# Reading substitutions in a minibinder against a Deefgea PEP-CTERM protein

The target is a PEP-CTERM sorting domain-containing protein from Deefgea.

Target sequence: MTEMKKTLLALALCASAGASNAAFTTVYSDVTSHWSDNSFVLELNNLPTTGLVNLGFDLNIIGSWDGNNGWGPDRFNVKVNDSLVFSEVFDHFGADTSFHPVAGSVIQQGSGWGTSIYNMSIQPTFQNLLVTGGKLKVEWFANGPIWQGGSDESFAVSNISVAVAPVPEPETYALMGLGLVGLLAARRRKHK

Starting binder: QPLYGLELNIFTRRNDDGTWRVRVEDTERILPSNPPTTEEIITDDGVTVTITVDGSNVTVIVS

In silico complex, binder last:
Amino acid sequence: MTEMKKTLLALALCASAGASNAAFTTVYSDVTSHWSDNSFVLELNNLPTTGLVNLGFDLNIIGSWDGNNGWGPDRFNVKVNDSLVFSEVFDHFGADTSFHPVAGSVIQQGSGWGTSIYNMSIQPTFQNLLVTGGKLKVEWFANGPIWQGGSDESFAVSNISVAVAPVPEPETYALMGLGLVGLLAARRRKHK
Amino acid sequence: QPLYGLELNIFTRRNDDGTWRVRVEDTERILPSNPPTTEEIITDDGVTVTITVDGSNVTVIVS
């Protein structure tokens, strides 16, 4: 392999890796707000049978969410295909909020009966989720020992996005194999 | 079957009387939630959105 061929193969491998990483494709989006005071479930069908998914949304924590004050904490939770992936306390009256969002992801900080808003699309928790069976079911729900709901406390989910990674094509694996063979061949040609 | 780029506007909110306002694109329904209600709304592009409301719980299935 000449130096030019090694350079071209190295660039192709880098481009393939970068393209795969940048190739998440949005398959579902909804900018609309989805209010609930108990649970909201979204189920998407006809996804690729197996793959990685990025889930994005804004979380609105609305009203008088309580911390660990003897009446139990108010928790917000997310299940993805029946697996609990997020469960945190939100406290609008004290200092018991257990969620530590990525820097820059607090859109609005509420208190009392106000509203807190978080950009959940940039939390690592919801990135590169392994999904099987061609279905994504997301359950957003609130609970607690004395969850009241209604005008006291509720939530909303808005700006929902679902993006899927492509299935690697056999050609991608062949390019990696050719890169290795090319490097070995280039080393053997030093006597020419 | 949606494989790419499905954009919907699905609104859900419970009214004070326990009914749910649901809207899929420009189609709006008011659904009682006790007993539970299931509603199927088909968009102009042929996407089926199935909404079930059961008390305080809402399920949306996009097919």

All structures and outcomes here come from computer prediction, and none has been checked by experiment.

## Variant 1: L8M+R13F

In the binder, loop residue L8 rests against target Y28 and makes a backbone hydrogen bond with S29, while strand residue R13 lies against target W35. The variant ranks about level with the start, which remains the working design. M8 and F13 reproduce those contacts, suggesting that both sites accept other sizeable side chains.

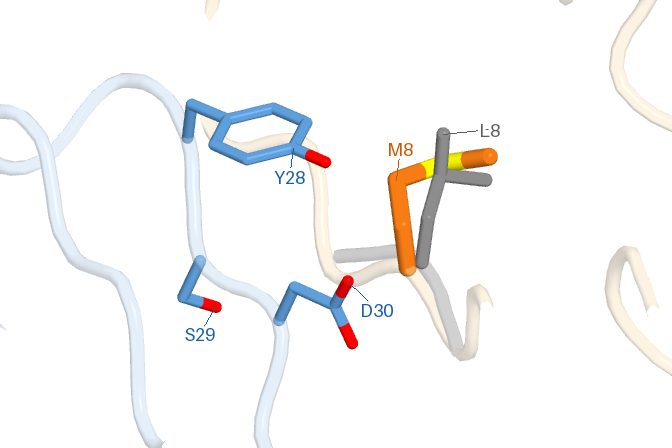
L8M beside target Y28, S29 and D30, with the old side chain gray, the new one orange and target residues blue. Here and below, any dashes link polar atoms that lie close in one sampled model; some don't hold up in repeat predictions, and the text doesn't count them.

## Variant 2: L8I+F11Y

L8 again starts from its contacts with target Y28 and S29, and strand residue F11 leans on target T32. This pair comes out ahead in the prediction and becomes the working design. I8 and Y11 keep the same partners, so the contacts don't explain the gain, and neither substitution can claim it alone.

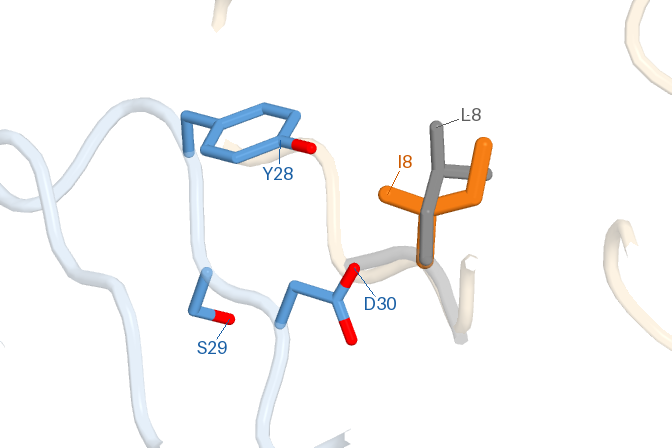
L8I with target Y28, S29 and D30.

## Variant 3: N9F+V58I

Loop residue N9 hydrogen-bonds to target T32. V58, in the binder's last strand, pairs its backbone with target S39 and V41 and touches F40. The ranking hardly moves, so the working design stays. F9 trades the hydrogen bond for contact with target V31, and I58 behaves like valine. The extra hydrophobic bulk seems to buy little.

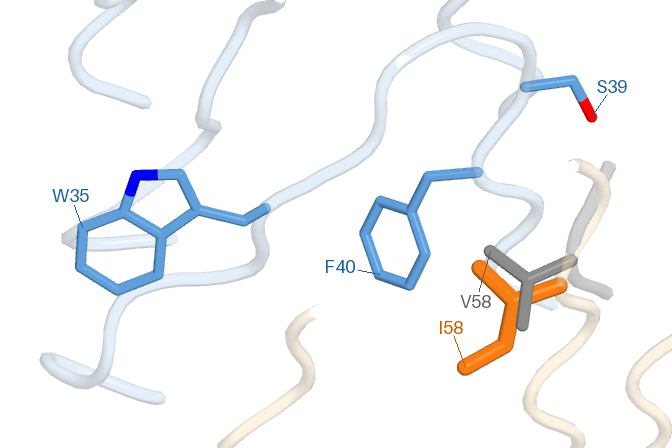
V58I with target W35, S39 and F40.

## Variant 4: L6F+I10V

Loop residue L6 sits against target Y28, with backbone hydrogen bonds to V27 and S29. The backbone of strand residue I10 bonds to target D30 and H34. The variant is far less likely to bind, by the model, and is dropped.

F6 only grazes the target, V10 moves over to target Y28 and S29, and binder T12 and R13 lose target W35. The whole segment appears to slip out of register, though either substitution could be responsible.

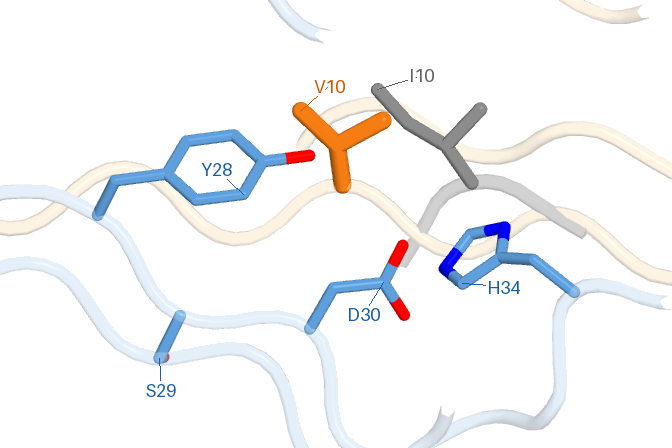
I10V with target Y28, S29, D30 and H34.

## Variant 5: L6R+T59M

L6 supplies contact with target Y28, and strand residue T59 touches target V41. The result ranks lower and is set aside. M59 still reaches V41, and R6 keeps its backbone bonds but leaves Y28. A charged side chain is probably a poor replacement for leucine against that ring.

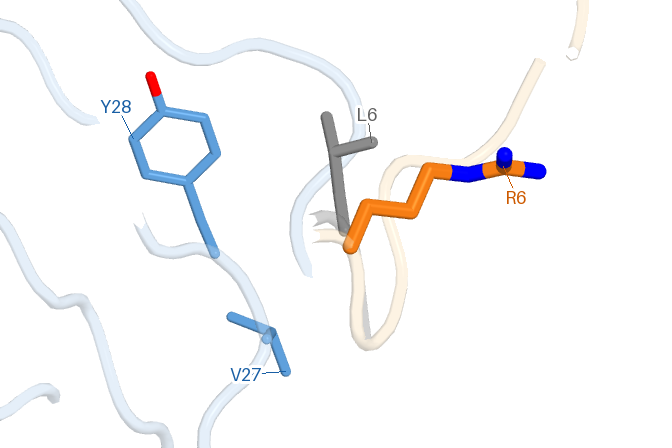
L6R with target V27 and Y28.

## Variant 6: L6R+R13E

The same L6 substitution now accompanies a change at R13, which lies on target W35. By the score, this variant is far inferior, so it is not kept. R6 loses its backbone pairing, E13 has no stable partner, and binder T12 no longer bonds to W35. Weakening both ends of this segment may be what loosens it.

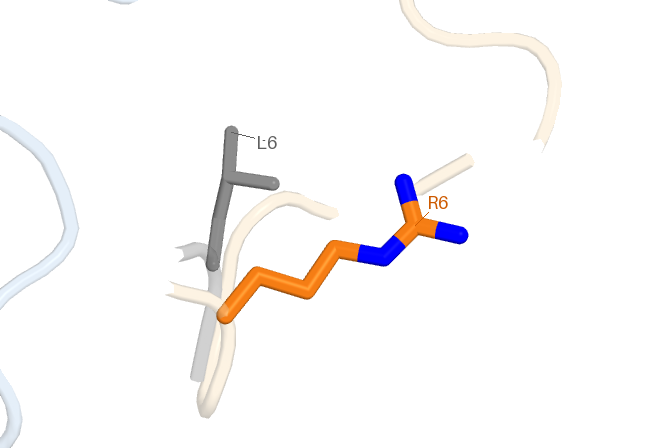
L6R, with the old binder overlaid on the new pose and no target residue near enough to draw.

## Variant 7: I8E+V60A

I8 touches target Y28 and bonds to S29. Strand residue V60 nestles against target F40 and L42 while pairing with V41 and E43. The variant is expected to be a much weaker binder and is discarded.

E8 keeps its contacts, but A60 falls short of L42, and binder L6 loses target V27 and Y28. Both a charge beside Y28 and thinner hydrophobic packing are plausible causes.

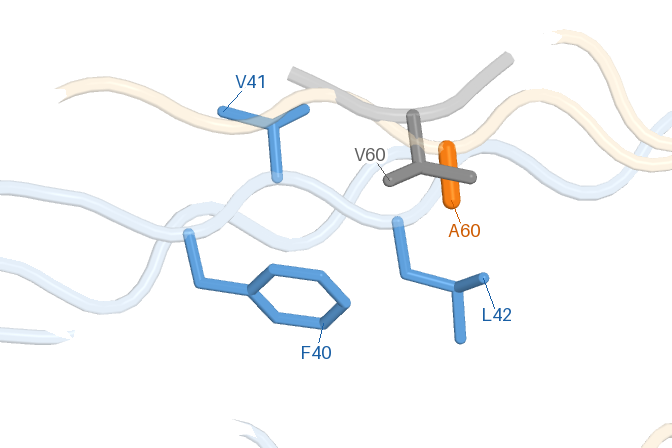
V60A with target F40, V41 and L42.

## Variant 8: E7D+V62S

Loop residue E7 only brushes target S29. Strand residue V62 fits against target Y28 and L44 and pairs with E43 and N45. This one falls far behind in the prediction, leaving the working design unchanged.

D7 makes no lasting contact, S62 retains only the N45 backbone bond, and binder L6 loses its hold on the target. Since E7 touched so little, the missing hydrophobic side chain at 62 is the likelier cause.

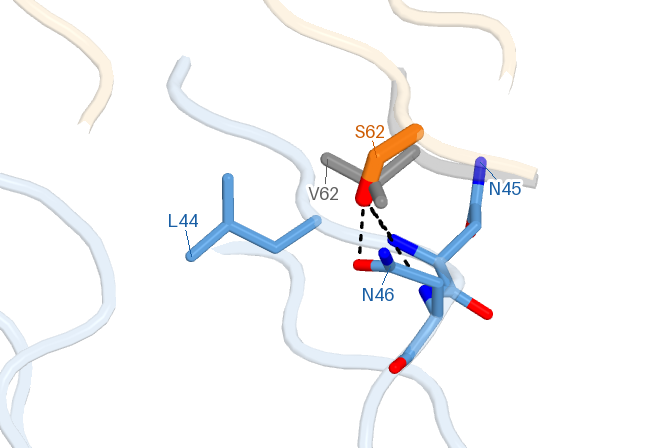
V62S near target L44, N45 and N46, with the old binder overlaid on the new pose.

## Variant 9: R14W+N57E

Strand residue R14 lies against target W35 and forms a salt bridge with D37. N57, in the last strand, hydrogen-bonds to target N38 and S39. The pair ranks lower and is not adopted. Both new side chains make only glancing contact. Tryptophan cannot replace the salt bridge, and glutamate may be too long for asparagine's bonds.

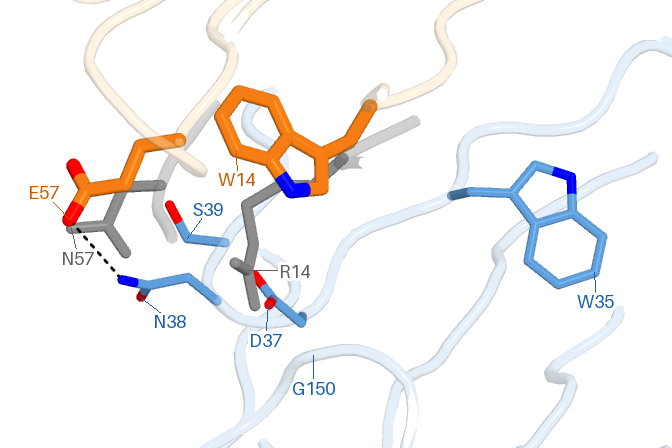
R14W and N57E with target W35, D37, N38 and S39.

## Variant 10: R14K+V62A

R14 engages target W35 and D37, and V62 spans target Y28 and L44. The model rates this variant much less likely to bind, and it is dropped.

Despite its positive charge, K14 loses the salt bridge. A62 still touches L44 but misses Y28, as do binder L6 and I8. Valine may hold together a hydrophobic cluster around that ring, although R14K could share the blame.

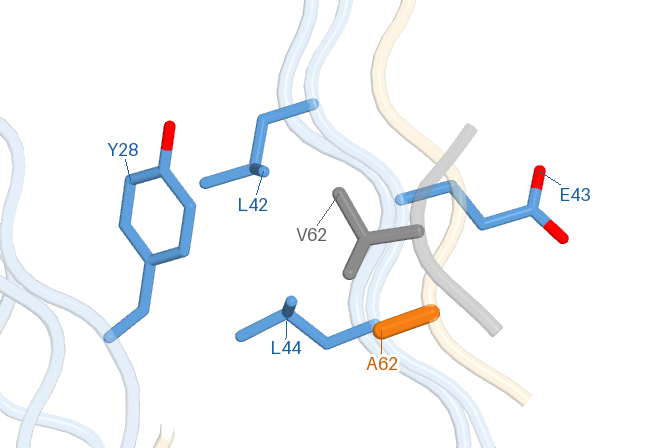
V62A with target Y28, L42, E43 and L44.

## Variant 11: I8V+N9H

I8 contacts target Y28 and S29, and N9 bonds to target T32. The prediction is essentially a tie, so the working design stands. V8 keeps both partners and adds target D30, while H9 barely meets the target. As in variant 3, the T32 hydrogen bond looks dispensable.

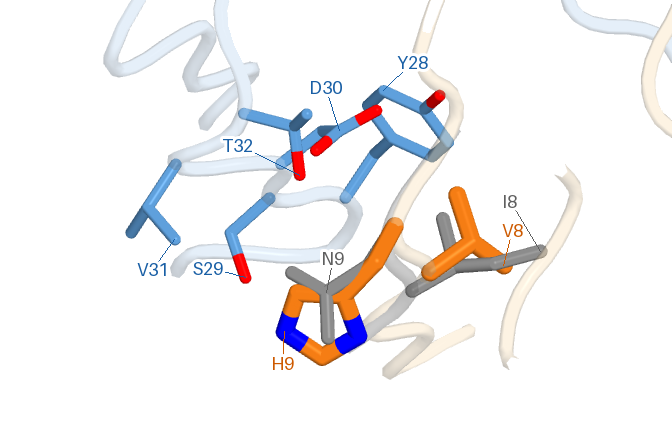
I8V and N9H with target Y28 through T32.

## Variant 12: V58T+S63D

V58 touches target F40 and pairs with S39 and V41, while the terminal S63 only skims target N45 and N46. The variant ranks higher and takes over as the working design.

T58 keeps the backbone pairing without the F40 contact, and D63 gains a hydrogen bond to N45. That bond may help, and threonine suits a β-strand, but the two effects cannot be separated.

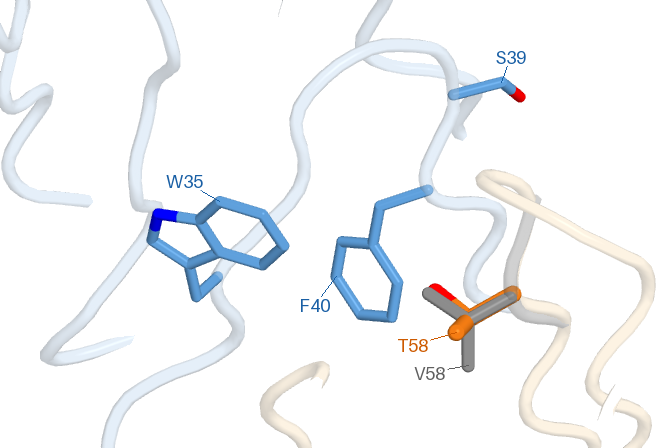
V58T with target W35, S39 and F40.

## Variant 13: L3R+N57S

Loop residue L3 rests on target L44 and makes a backbone bond with N46. N57 bonds to target N38 and touches S39. The combination is inferior by the score and is left behind.

R3 loses both contacts, S57 bonds to S39 instead of N38, and binder V62 leaves target Y28. Arginine probably suits the hydrophobic patch poorly, and the lost N38 bond may add to the cost.

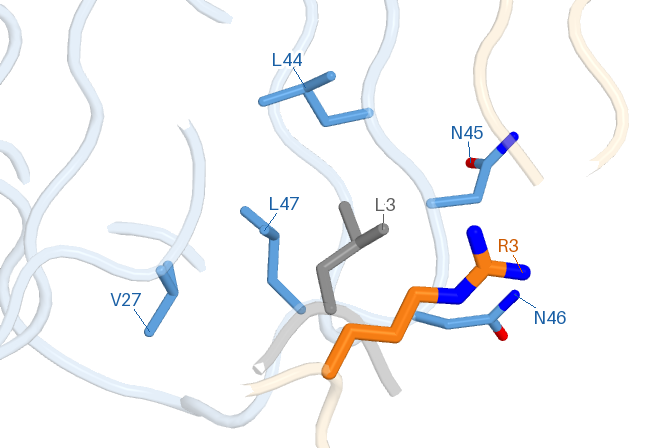
L3R with target V27 and L44 through L47.

## Variant 14: E7N+V62G

E7 is at the fringe of target S29, and V62 bridges target Y28 and L44. A far weaker binder is predicted, so neither substitution is kept.

N7 remains peripheral. G62 keeps its backbone bonds but has no side chain to pack, and binder L3, G5 and T12 lose backbone bonds to the target. As with serine and alanine, backbone contact at 62 seems insufficient.

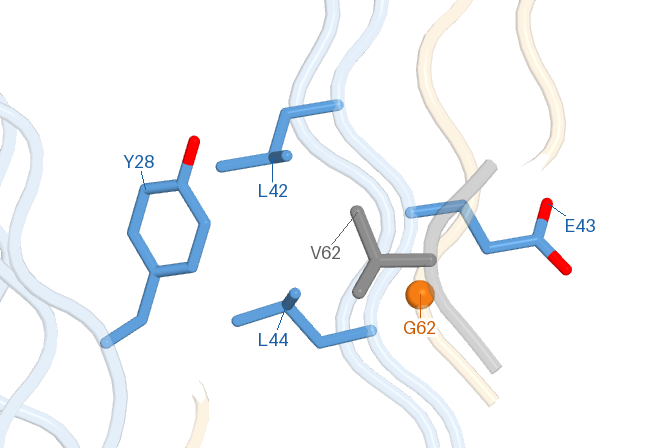
V62G with target Y28, L42, E43 and L44.

## Variant 15: T12N+T58E

Strand residue T12 pairs with target S33 and W35 and hydrogen-bonds to H34. T58 pairs with target S39 and V41. The variant comes out behind in the prediction and is not retained.

E58 preserves its pairing and touches F40, whereas N12 merely rests on H34. Asparagine favors strands less than threonine does, which could explain the lost pairing and lower rank.

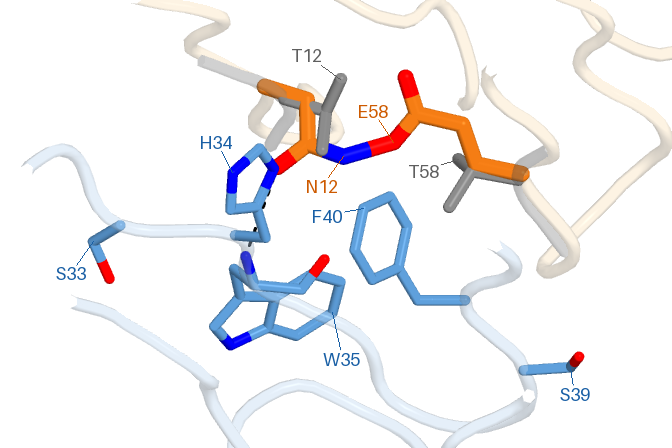
T12N and T58E with target S33, H34, W35, S39 and F40.

## Variant 16: G5E+N57D

Loop residue G5 makes a backbone bond with target V27, and N57 contacts target N38 and S39. The variant ranks about the same, and the working design holds. E5 loses its bond, while D57 bonds to both N38 and S39. Aspartate matches asparagine's length, which may let it keep the N38 bond that glutamate and serine lose.

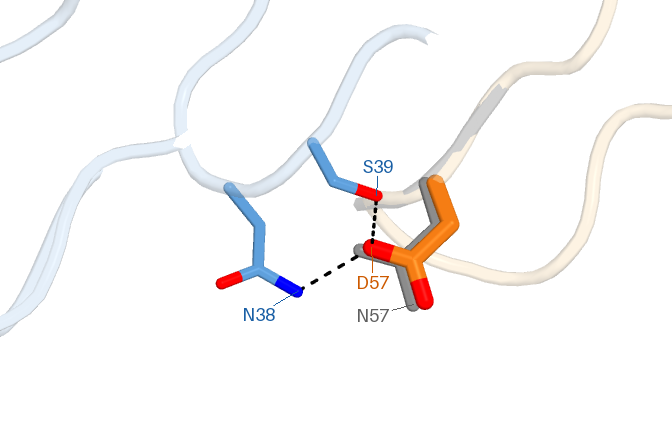
N57D with target N38 and S39.

## What the predictions favor

The best design is variant 12, carrying L8I+F11Y+V58T+S63D. It ranks far above the start, with a confidently predicted interface.

Final binder: QPLYGLEINIYTRRNDDGTWRVRVEDTERILPSNPPTTEEIITDDGVTVTITVDGSNTTVIVD

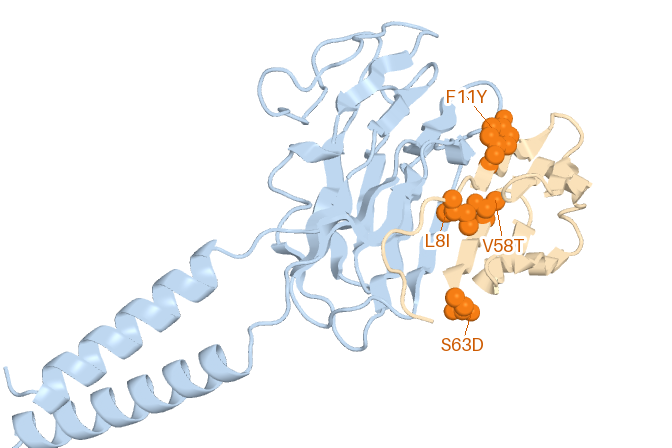
The final complex, with the target pale blue, the binder pale orange and side chains that differ from the start as orange spheres.

The predictions favor backbone pairing along two stretches of the target: binder residues 5–12 against V27–W35, and 58–62 against S39–N45. Strand-friendly threonine fits at binder positions 12 and 58.

Hydrophobic side chains matter most around target Y28, F40, L42 and L44, where binder L3, L6, I8, V60 and V62 sit. Position 8 also accepts methionine or valine, and position 9 is permissive.

Toward the edges, the favored choices are a sizeable side chain at 13 against target W35, arginine at 14 for target D37, asparagine or aspartate at 57 for target N38, and possibly aspartate at 63 for target N45.

Since every substitution is tested with a partner, individual assignments remain inferences. The patterns to avoid are charge in the hydrophobic patch, a smaller side chain at 60 and, most consistently, replacing L6 or shrinking V62.